Interviewer: The target is a mannosyl-glycoprotein endo-beta-N-acetylglucosamidase-like domain-containing protein from Bacteroidota.

Target sequence: MKKIVFALLLLVFNQSVQSQQSNKPKLQAMYDAIKAAGILHPDFVMAQCIQETGWLSCKKCCLRYHNLFGFYIKGNKCKKFESDEECIAYYKTWQDKRYTKWRKKHPKADYYHFLKSVGYATGDKYTAELKPKVAWVRKNLKL

Starting minibinder: QRDRLADDDDPEDEEAHKLYLRLLRARGTPEAGAIFDEFERAAKDRPYFALALESARRRFGRQ

The predicted pose of the binder on its target:
């Protein structure tokens, strides 16, 4: 009795973990691409990607345009990219321009403060939701 | 009410991005050298281009 119940509980738990792990190789590949581009704070930037794309699974968001990080243009429209690689390259050049000077003027502020300064994470809900995803990236994805 | 990244449509941002993207697409080909030369000319006295060019040199090299 106890051994059968214990085995069933482990089977159910393992199926839940297996479902999360089935999406993990895609998330890992994205994290590797962000790092390979030389993007600063790649754990935070991967968390932005997770937030904006629903773990790379959202069907009704800007992901359909390879917009991984929630770039919006005039009229609240998704910025469109031809590939994930193009969007990552855009983030890198966007970050170089805006973050480099900003960090010199704000030497004690972290990347969350930068994101708030550019209008990304202005609500407490966004900050509260993003921070757990940063922790998830650090725990679950290889550097 | 939406916490999203706004793109300000700065023409200098788009110019630097297009050069960087051309290098990315041409990596490992003979055309990469000519694109690097163009990027280096465009980056002269333009600090934000110089940062993008430095990133491109680190990632792609001039090989």
């Amino acid at each position: 009795m106890k051994k059968i119940v214990f085995a069933l509980l482990l089977l159910v738990f393992n199926q839940s973990v297996q479902s999360q792990q089935s999406n993990k190789p895609k998330l890992q590949a994205m994290y590797d691409a962000i790092k390979a581009a030389g993007i600063l704070h790649p754990d935070f930037v991967m968390a932005q990607c997770i937030q904006e794309t629903g773990w790379l699974s959202c069907k009704k968001c800007c992901l359909r345009y390879h917009n991984l990080f929630g770039f919006y243009i005039k009229g609240n429209k998704c910025k469109k990219f031809e590939s994930d690689e193009e969007c990552i390259a855009y983030y890198k050049t966007w970050q170089d321009k805006r973050y480099t000077k900003w960090r010199k003027k704000h030497p004690k502020a972290d990347y969350y403060h930068f994101l708030k300064s550019v209008g990304y994470a202005t609500g407490d809900k966004y900050t509260a939701e993003l921070k757990p995803k940063v922790a998830w990236v650090r725990k679950n994805l290889k550097l | 009410q939406r916490d999203r990244l706004a793109d300000d449509d700065d023409p200098e941002d788009e110019e630097a991005h297009k050069l960087y993207l051309r290098l990315l697409r041409a990596r490992g080909t003979p055309e990469a050298g000519a694109i690097f030369d163009e990027f280096e000319r465009a980056a002269k006295d333009r600090p934000y281009f110089a940062l993008a060019l430095e990133s491109a040199r680190r990632r792609f090299g001039r090989q």

Designer: All structures and binding effects here are computed estimates, which only experiments could confirm.

Interviewer: I'm thinking about D7L for the binder. Worth it?

Designer: Probably not; binding is predicted to fall. D7, in the binder's opening loop, forms a salt bridge with target K79, hydrogen bonds to Y90, rests against I73 and pairs its backbone with Y72. The mutant has no reliable bound structure. Leucine cannot supply the side chain's polar interactions, which may explain the loss.

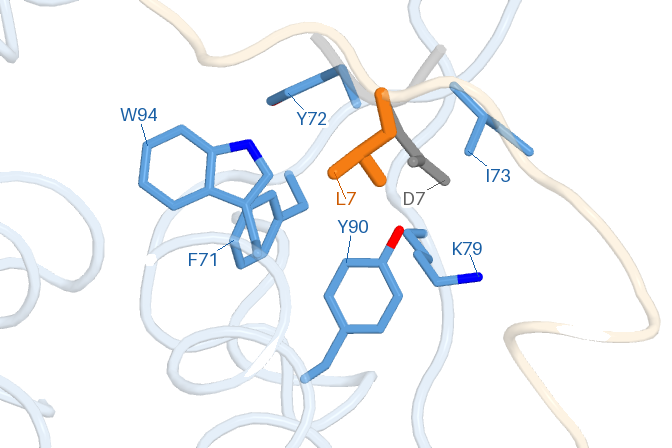
D7L near target Y72, I73, K79 and Y90, with the old side chain gray, the new one orange and target residues blue. The close-ups each come from a single predicted structure, whose polar contacts are dashed; the text goes by what most predictions agree on, which may be fewer bonds.

Interviewer: Is it true that L5S would leave binding unaffected?

Designer: No, predicted binding drops. From the same loop, L5 reaches into an aromatic pocket formed by target F69, F71, Y91, W94 and Y120, while its backbone bonds to G70 and Y72. With small, polar serine, the binder's placement becomes uncertain, suggesting that the starting design depends on filling this pocket.

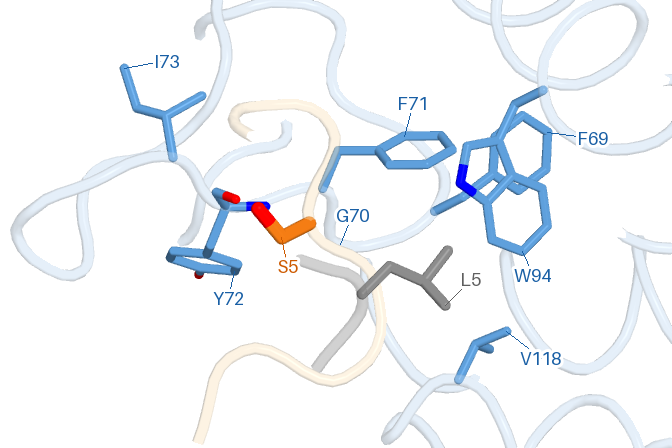
L5S laid onto the earlier pose, beside target F69, F71 and W94.

Interviewer: Give me a call on R2H: keep, cut, or indifferent?

Designer: Indifferent; modelled binding is flat, so R2 stays. Histidine gives up the loop's contact with target N76, and neighboring binder D3 loses its bonds to the backbone of target T122 and G123. Those interactions appear dispensable.

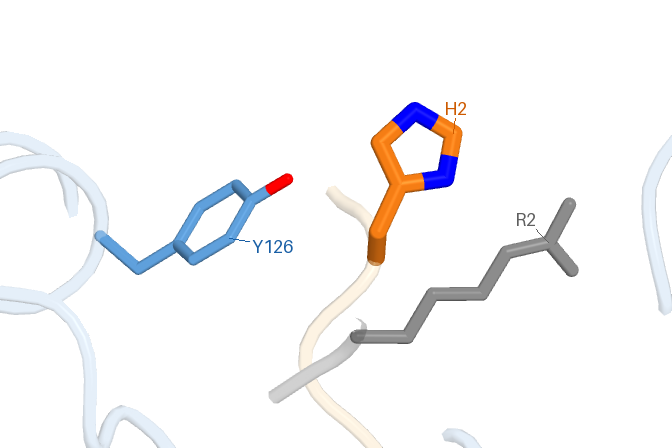
R2H near target Y126, with the old binder laid onto the new pose.

Interviewer: What do L5E, D7E, D10P and R59V together do to affinity?

Designer: They are predicted to reduce it, and no dependable complex emerges. The substitutions put charge at the pocket position, lengthen the acid facing target K79, remove a salt bridge to target K97 and replace the helix 3 arginine touching target A36 and A37. Any could contribute.

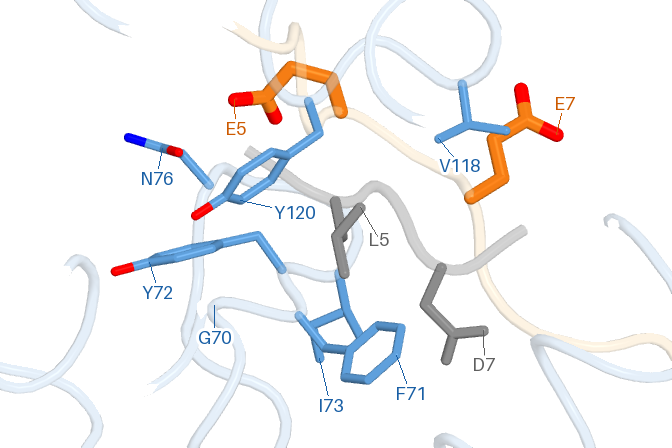
L5E and D7E laid onto the earlier pose, near target F71, Y72 and Y120.

Interviewer: Before I put D3S, A6G, H17F and L21Y on the order sheet, does that combination hurt binding?

Designer: No, it is expected to help, and this mutant becomes the best design so far. On helix 1, F17 retains histidine's contacts with target A89 and Y90 and adds E86 and T93. Binder Y21 still touches target E86 but also hydrogen bonds to E82 and S83, which leucine's side chain cannot do. In the loop, S3 keeps only target Y126, and G6 makes little contact. The aromatic rings plausibly cover the target helix better, but no single substitution can take the credit.

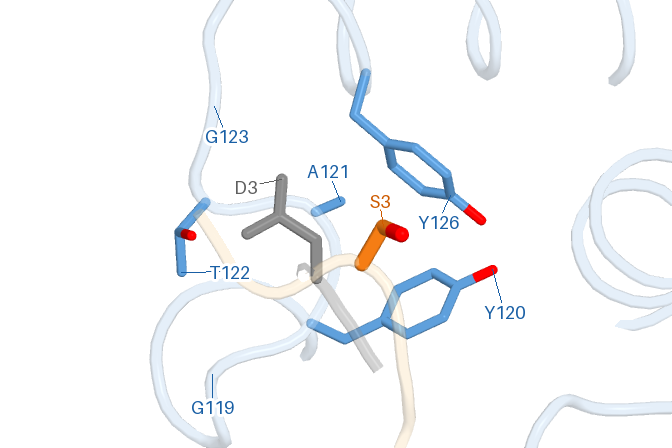
D3S beside target A121, T122, G123 and Y126.

Interviewer: Would adding S3R, L5I, F17Y and Y21F be worthwhile?

Designer: Probably not; a large fall in binding is predicted. Position 21 loses the hydroxyl suited to target E82 and S83, position 17 gains one at a packed surface, and the loop takes on a charge and a differently branched pocket residue. Without a trustworthy pose, the cause stays open.

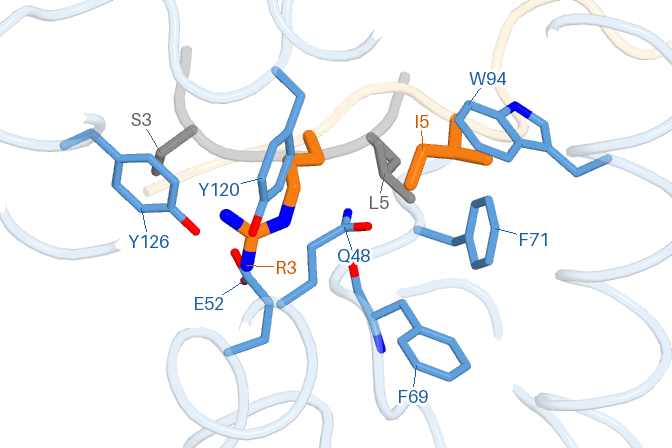
L5I and S3R laid onto the earlier pose, near target E52, F71, W94 and Y126.

Interviewer: Would D9N, E14W, F17Y and K18F leave binding unaffected?

Designer: No, computed binding drops sharply, again with no reliable placement. Binder D9 has no steady partner, but E14 and K18 on helix 1 form salt bridges with target K79 and E86, which aromatic replacements cannot preserve. F17Y appears in both steep losses, making it suspect without isolating it.

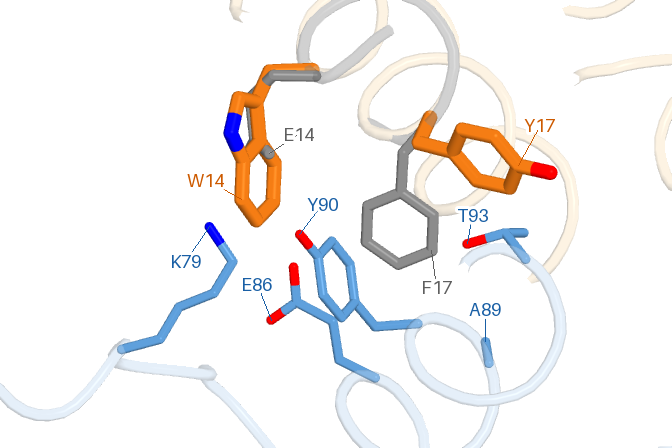
F17Y and E14W laid onto the earlier pose, near target K79, E86 and Y90.

Interviewer: Keep, cut, or indifferent on L5F?

Designer: Indifferent; predicted binding holds level, and leucine stays. Phenylalanine touches the same target aromatics and keeps the backbone bond to Y72, though not to G70. Nearby loop contacts rearrange. The pocket seems to accept a larger hydrophobic group without rewarding it.

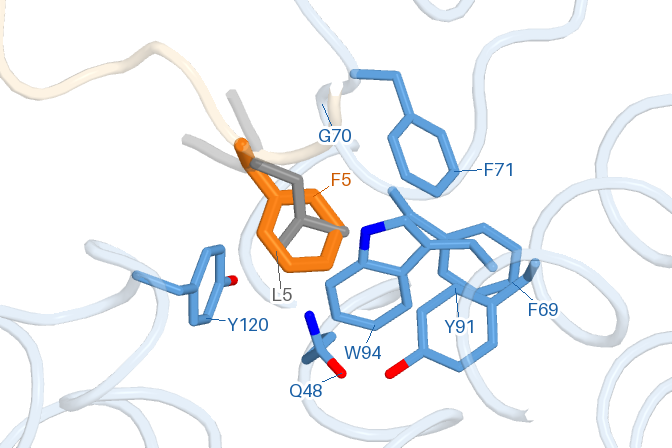
L5F among target F69, F71, Y91, W94 and Y120.

Interviewer: What does L5E alone do to affinity?

Designer: It reduces predicted affinity and leaves the bound arrangement uncertain. A carboxylate is costly to take out of water, so glutamate probably suits the aromatic pocket poorly.

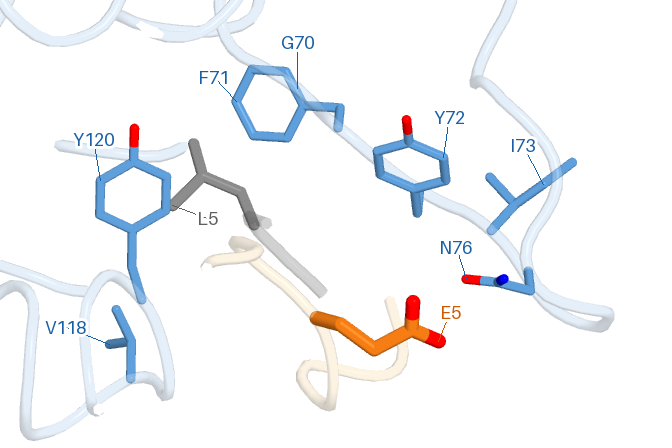
L5E laid onto the earlier pose, beside target F71, Y72 and Y120.

Interviewer: Before I order Y48T, does it hurt binding?

Designer: No, it helps in the prediction and joins the best design so far. Y48 on helix 3 lies against target K97, whereas threonine has no steady contact. Meanwhile, binder D10 regains its salt bridge to K97, D13 packs against that lysine, and S3 bonds to target E52, although some other contacts lapse. Removing the ring may let K97 settle among the binder's acids.

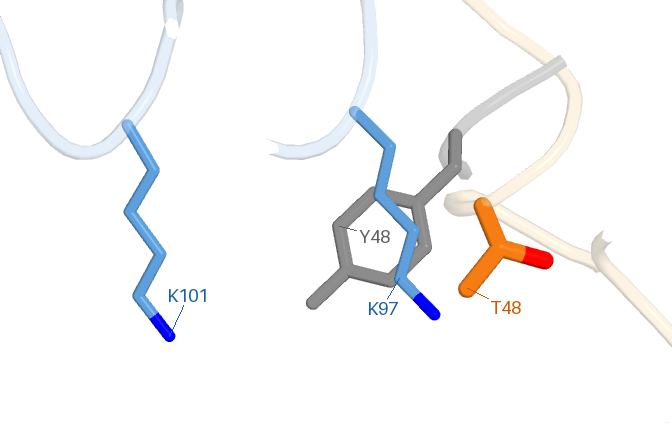
Y48T near target K97 and K101.

Interviewer: I'm considering S3R by itself. Worth it?

Designer: Not for binding; no change is expected, so serine stays. Arginine turns the hydrogen bond with target E52 into a salt bridge and adds contact with Y126. However, binder R58 comes close to the likewise positive target K92, possibly offsetting any benefit.

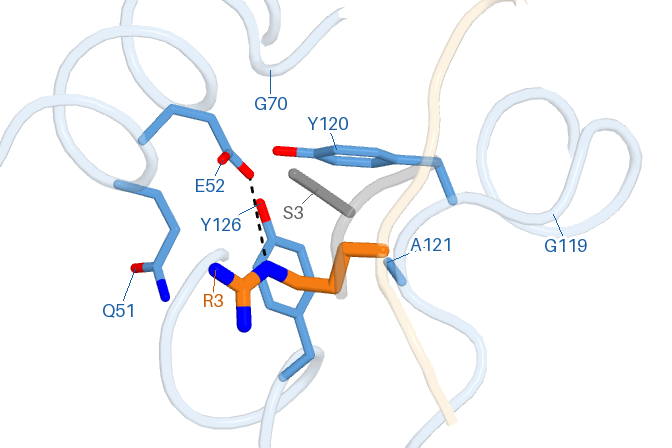
S3R beside target E52, Y120 and Y126.

Interviewer: Is binding unaffected by L5R, E12D, Y20V and L51I together?

Designer: No, it is predicted to drop a long way. Binder R5 reaches target F71 and Y120 but loses the rest of the pocket. On helix 1, V20 only grazes target T93, where tyrosine covers A89 and T93. On helix 3, I51 loses leucine's contact with target D96. Binder position 12 has no steady partner either way. Lost packing is a likely cause, but the effects are entangled.

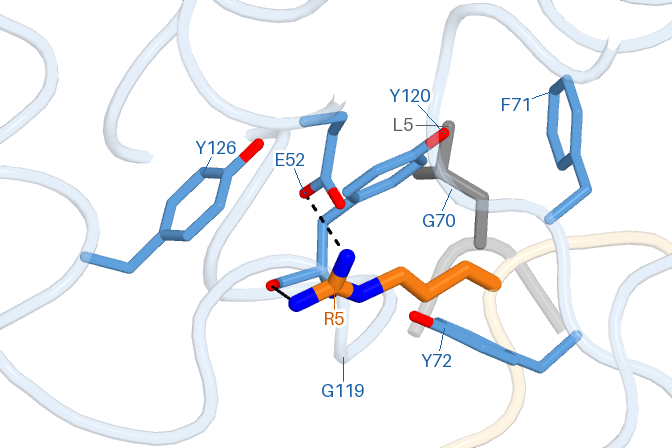
L5R near target E52, F71 and Y120.

Interviewer: Your call on L51I alone: keep, cut, or indifferent?

Designer: Keep; modelled binding improves greatly, making this the best design so far. Isoleucine holds the contact with target D96 and adds K97, which binder T48 now touches too. Binder R2 also gains a salt bridge to target E52. Branching nearer the backbone may fit better against the lysine's hydrocarbon stem, though these modest changes hardly explain so large a gain. The previous mutant shows how a combination can hide a useful substitution.

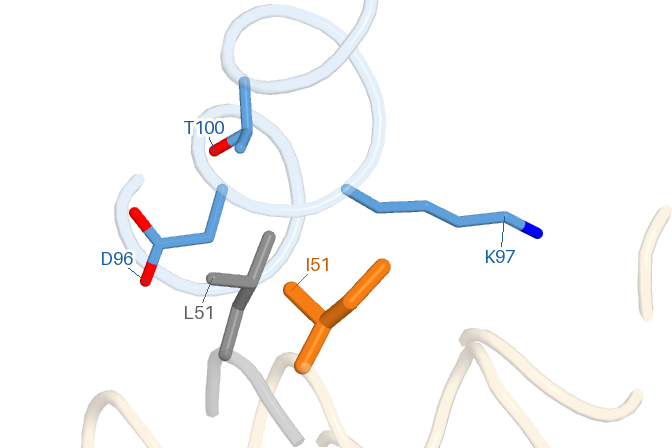
L51I beside target D96, K97 and T100.

Interviewer: What does R59S do to affinity?

Designer: It lowers the computed affinity, so arginine stays. R59 on helix 3 touches target A37, and serine makes no lasting contact. Binder D10 and D13 also lose interactions with target K97. Since alanine is uncharged, arginine's reach may be what matters.

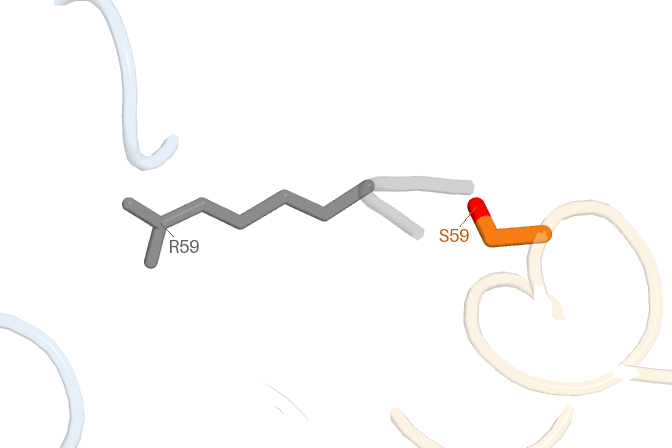
R59S with the old binder laid onto the new pose and no target residue close enough to draw.

Interviewer: Before I order L5S on this newer design, does it hurt binding?

Designer: No, here it is predicted to be essentially neutral, though it is not carried forward. Serine loses the pocket contacts and the backbone bond to target Y72, so the contacts don't explain the tolerance. Perhaps the revised helices now hold well enough to make the loop less important than it is in the starting design.

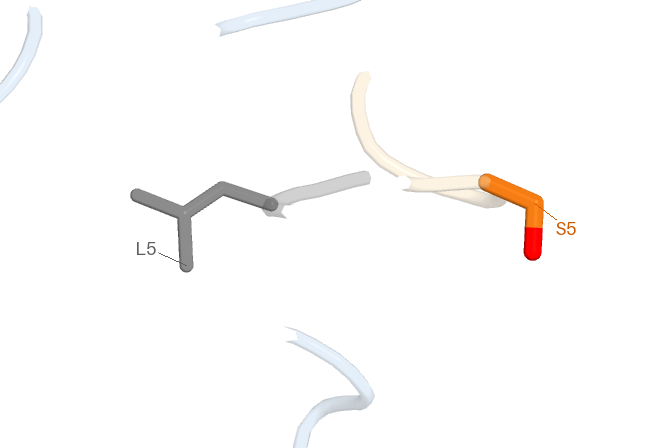
L5S with the old binder laid onto the new pose and no target residue within drawing range.

Interviewer: Is Q63N worth making?

Designer: Not for binding; no change is expected, and Q63 stays. Neither amide engages the target steadily from the binder's tail. The bridge from binder R2 to target E52 disappears, suggesting it contributes little.

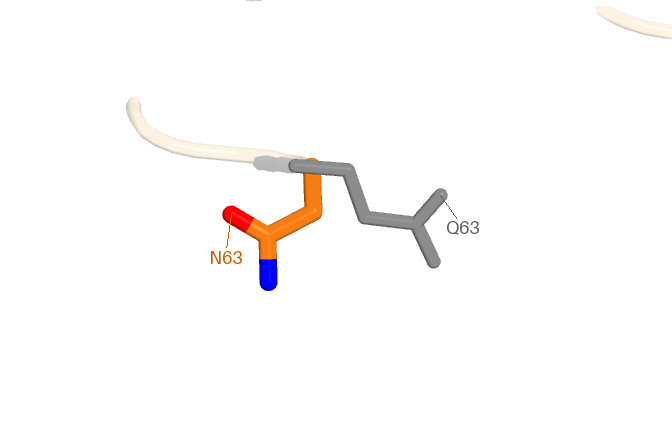
Q63N, with no target residue near enough to show.

Interviewer: Is it true that Y20V alone would leave binding unaffected?

Designer: No, predicted binding drops, so tyrosine stays. Its ring lies across target A89 and T93, while valine merely brushes T93. These small target residues probably leave space that takes a large side chain to fill.

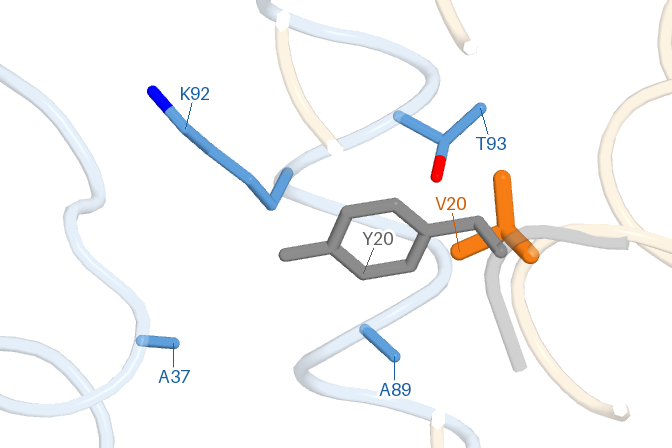
Y20V near target A89, K92 and T93.

Interviewer: And D13Y: keep, cut, or indifferent?

Designer: Indifferent; computed binding is flat, and D13 stays. On helix 1, the aspartate forms salt bridges with target K97 and R98. Tyrosine exchanges them for packing against Y90, T93, W94 and K97, plus hydrogen bonds. It looks like an even trade despite the broader contact.

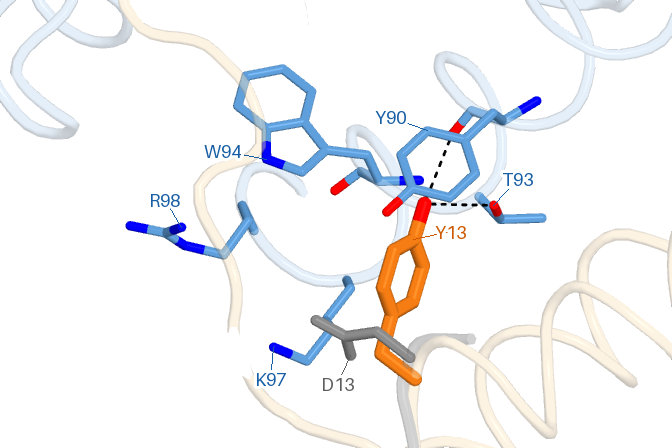
D13Y among target Y90, T93, W94, K97 and R98.

Interviewer: Which design comes out best overall?

Designer: The one carrying D3S, A6G, H17F, L21Y, Y48T and L51I. It has a confidently modelled interface and is predicted to bind far better than the start.

Final sequence: QRSRLGDDDDPEDEEAFKLYYRLLRARGTPEAGAIFDEFERAAKDRPTFAIALESARRRFGRQ

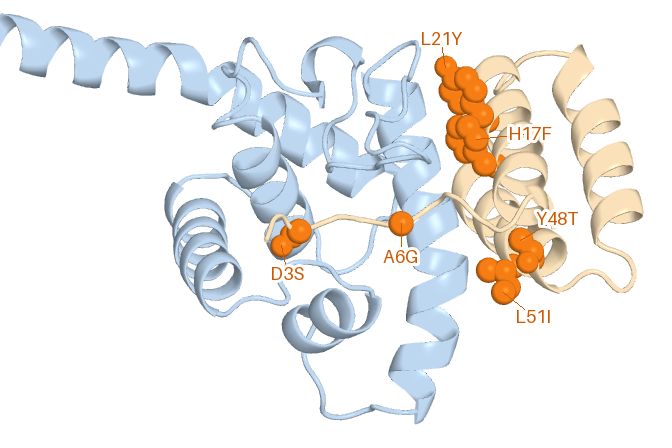
The whole final complex, with the target pale blue, the binder pale orange and side chains that differ from the start as orange spheres.

Interviewer: What does this target want from a binder?

Designer: The predictions favor an aromatic face on helix 1: Y20 over target A89 and T93, with F17 against Y90 and Y21 bonding to E82, although those two are supported only as part of a group. On helix 3, they favor compact, branched T48 and I51 beside target K97, and long R59 reaching target A37.

Complementary charges surround this face. Binder D10, D13 and E14 meet target K97, R98 and K79, while binder R25 and R27 meet target E82 and E85. Tyrosine serves about equally at position 13. In the loop, leucine or phenylalanine at position 5 suits the aromatic pocket, with serine tolerated in the improved design.

The predictions argue against a charge at position 5, leucine in place of D7, and small side chains at 20 or 59.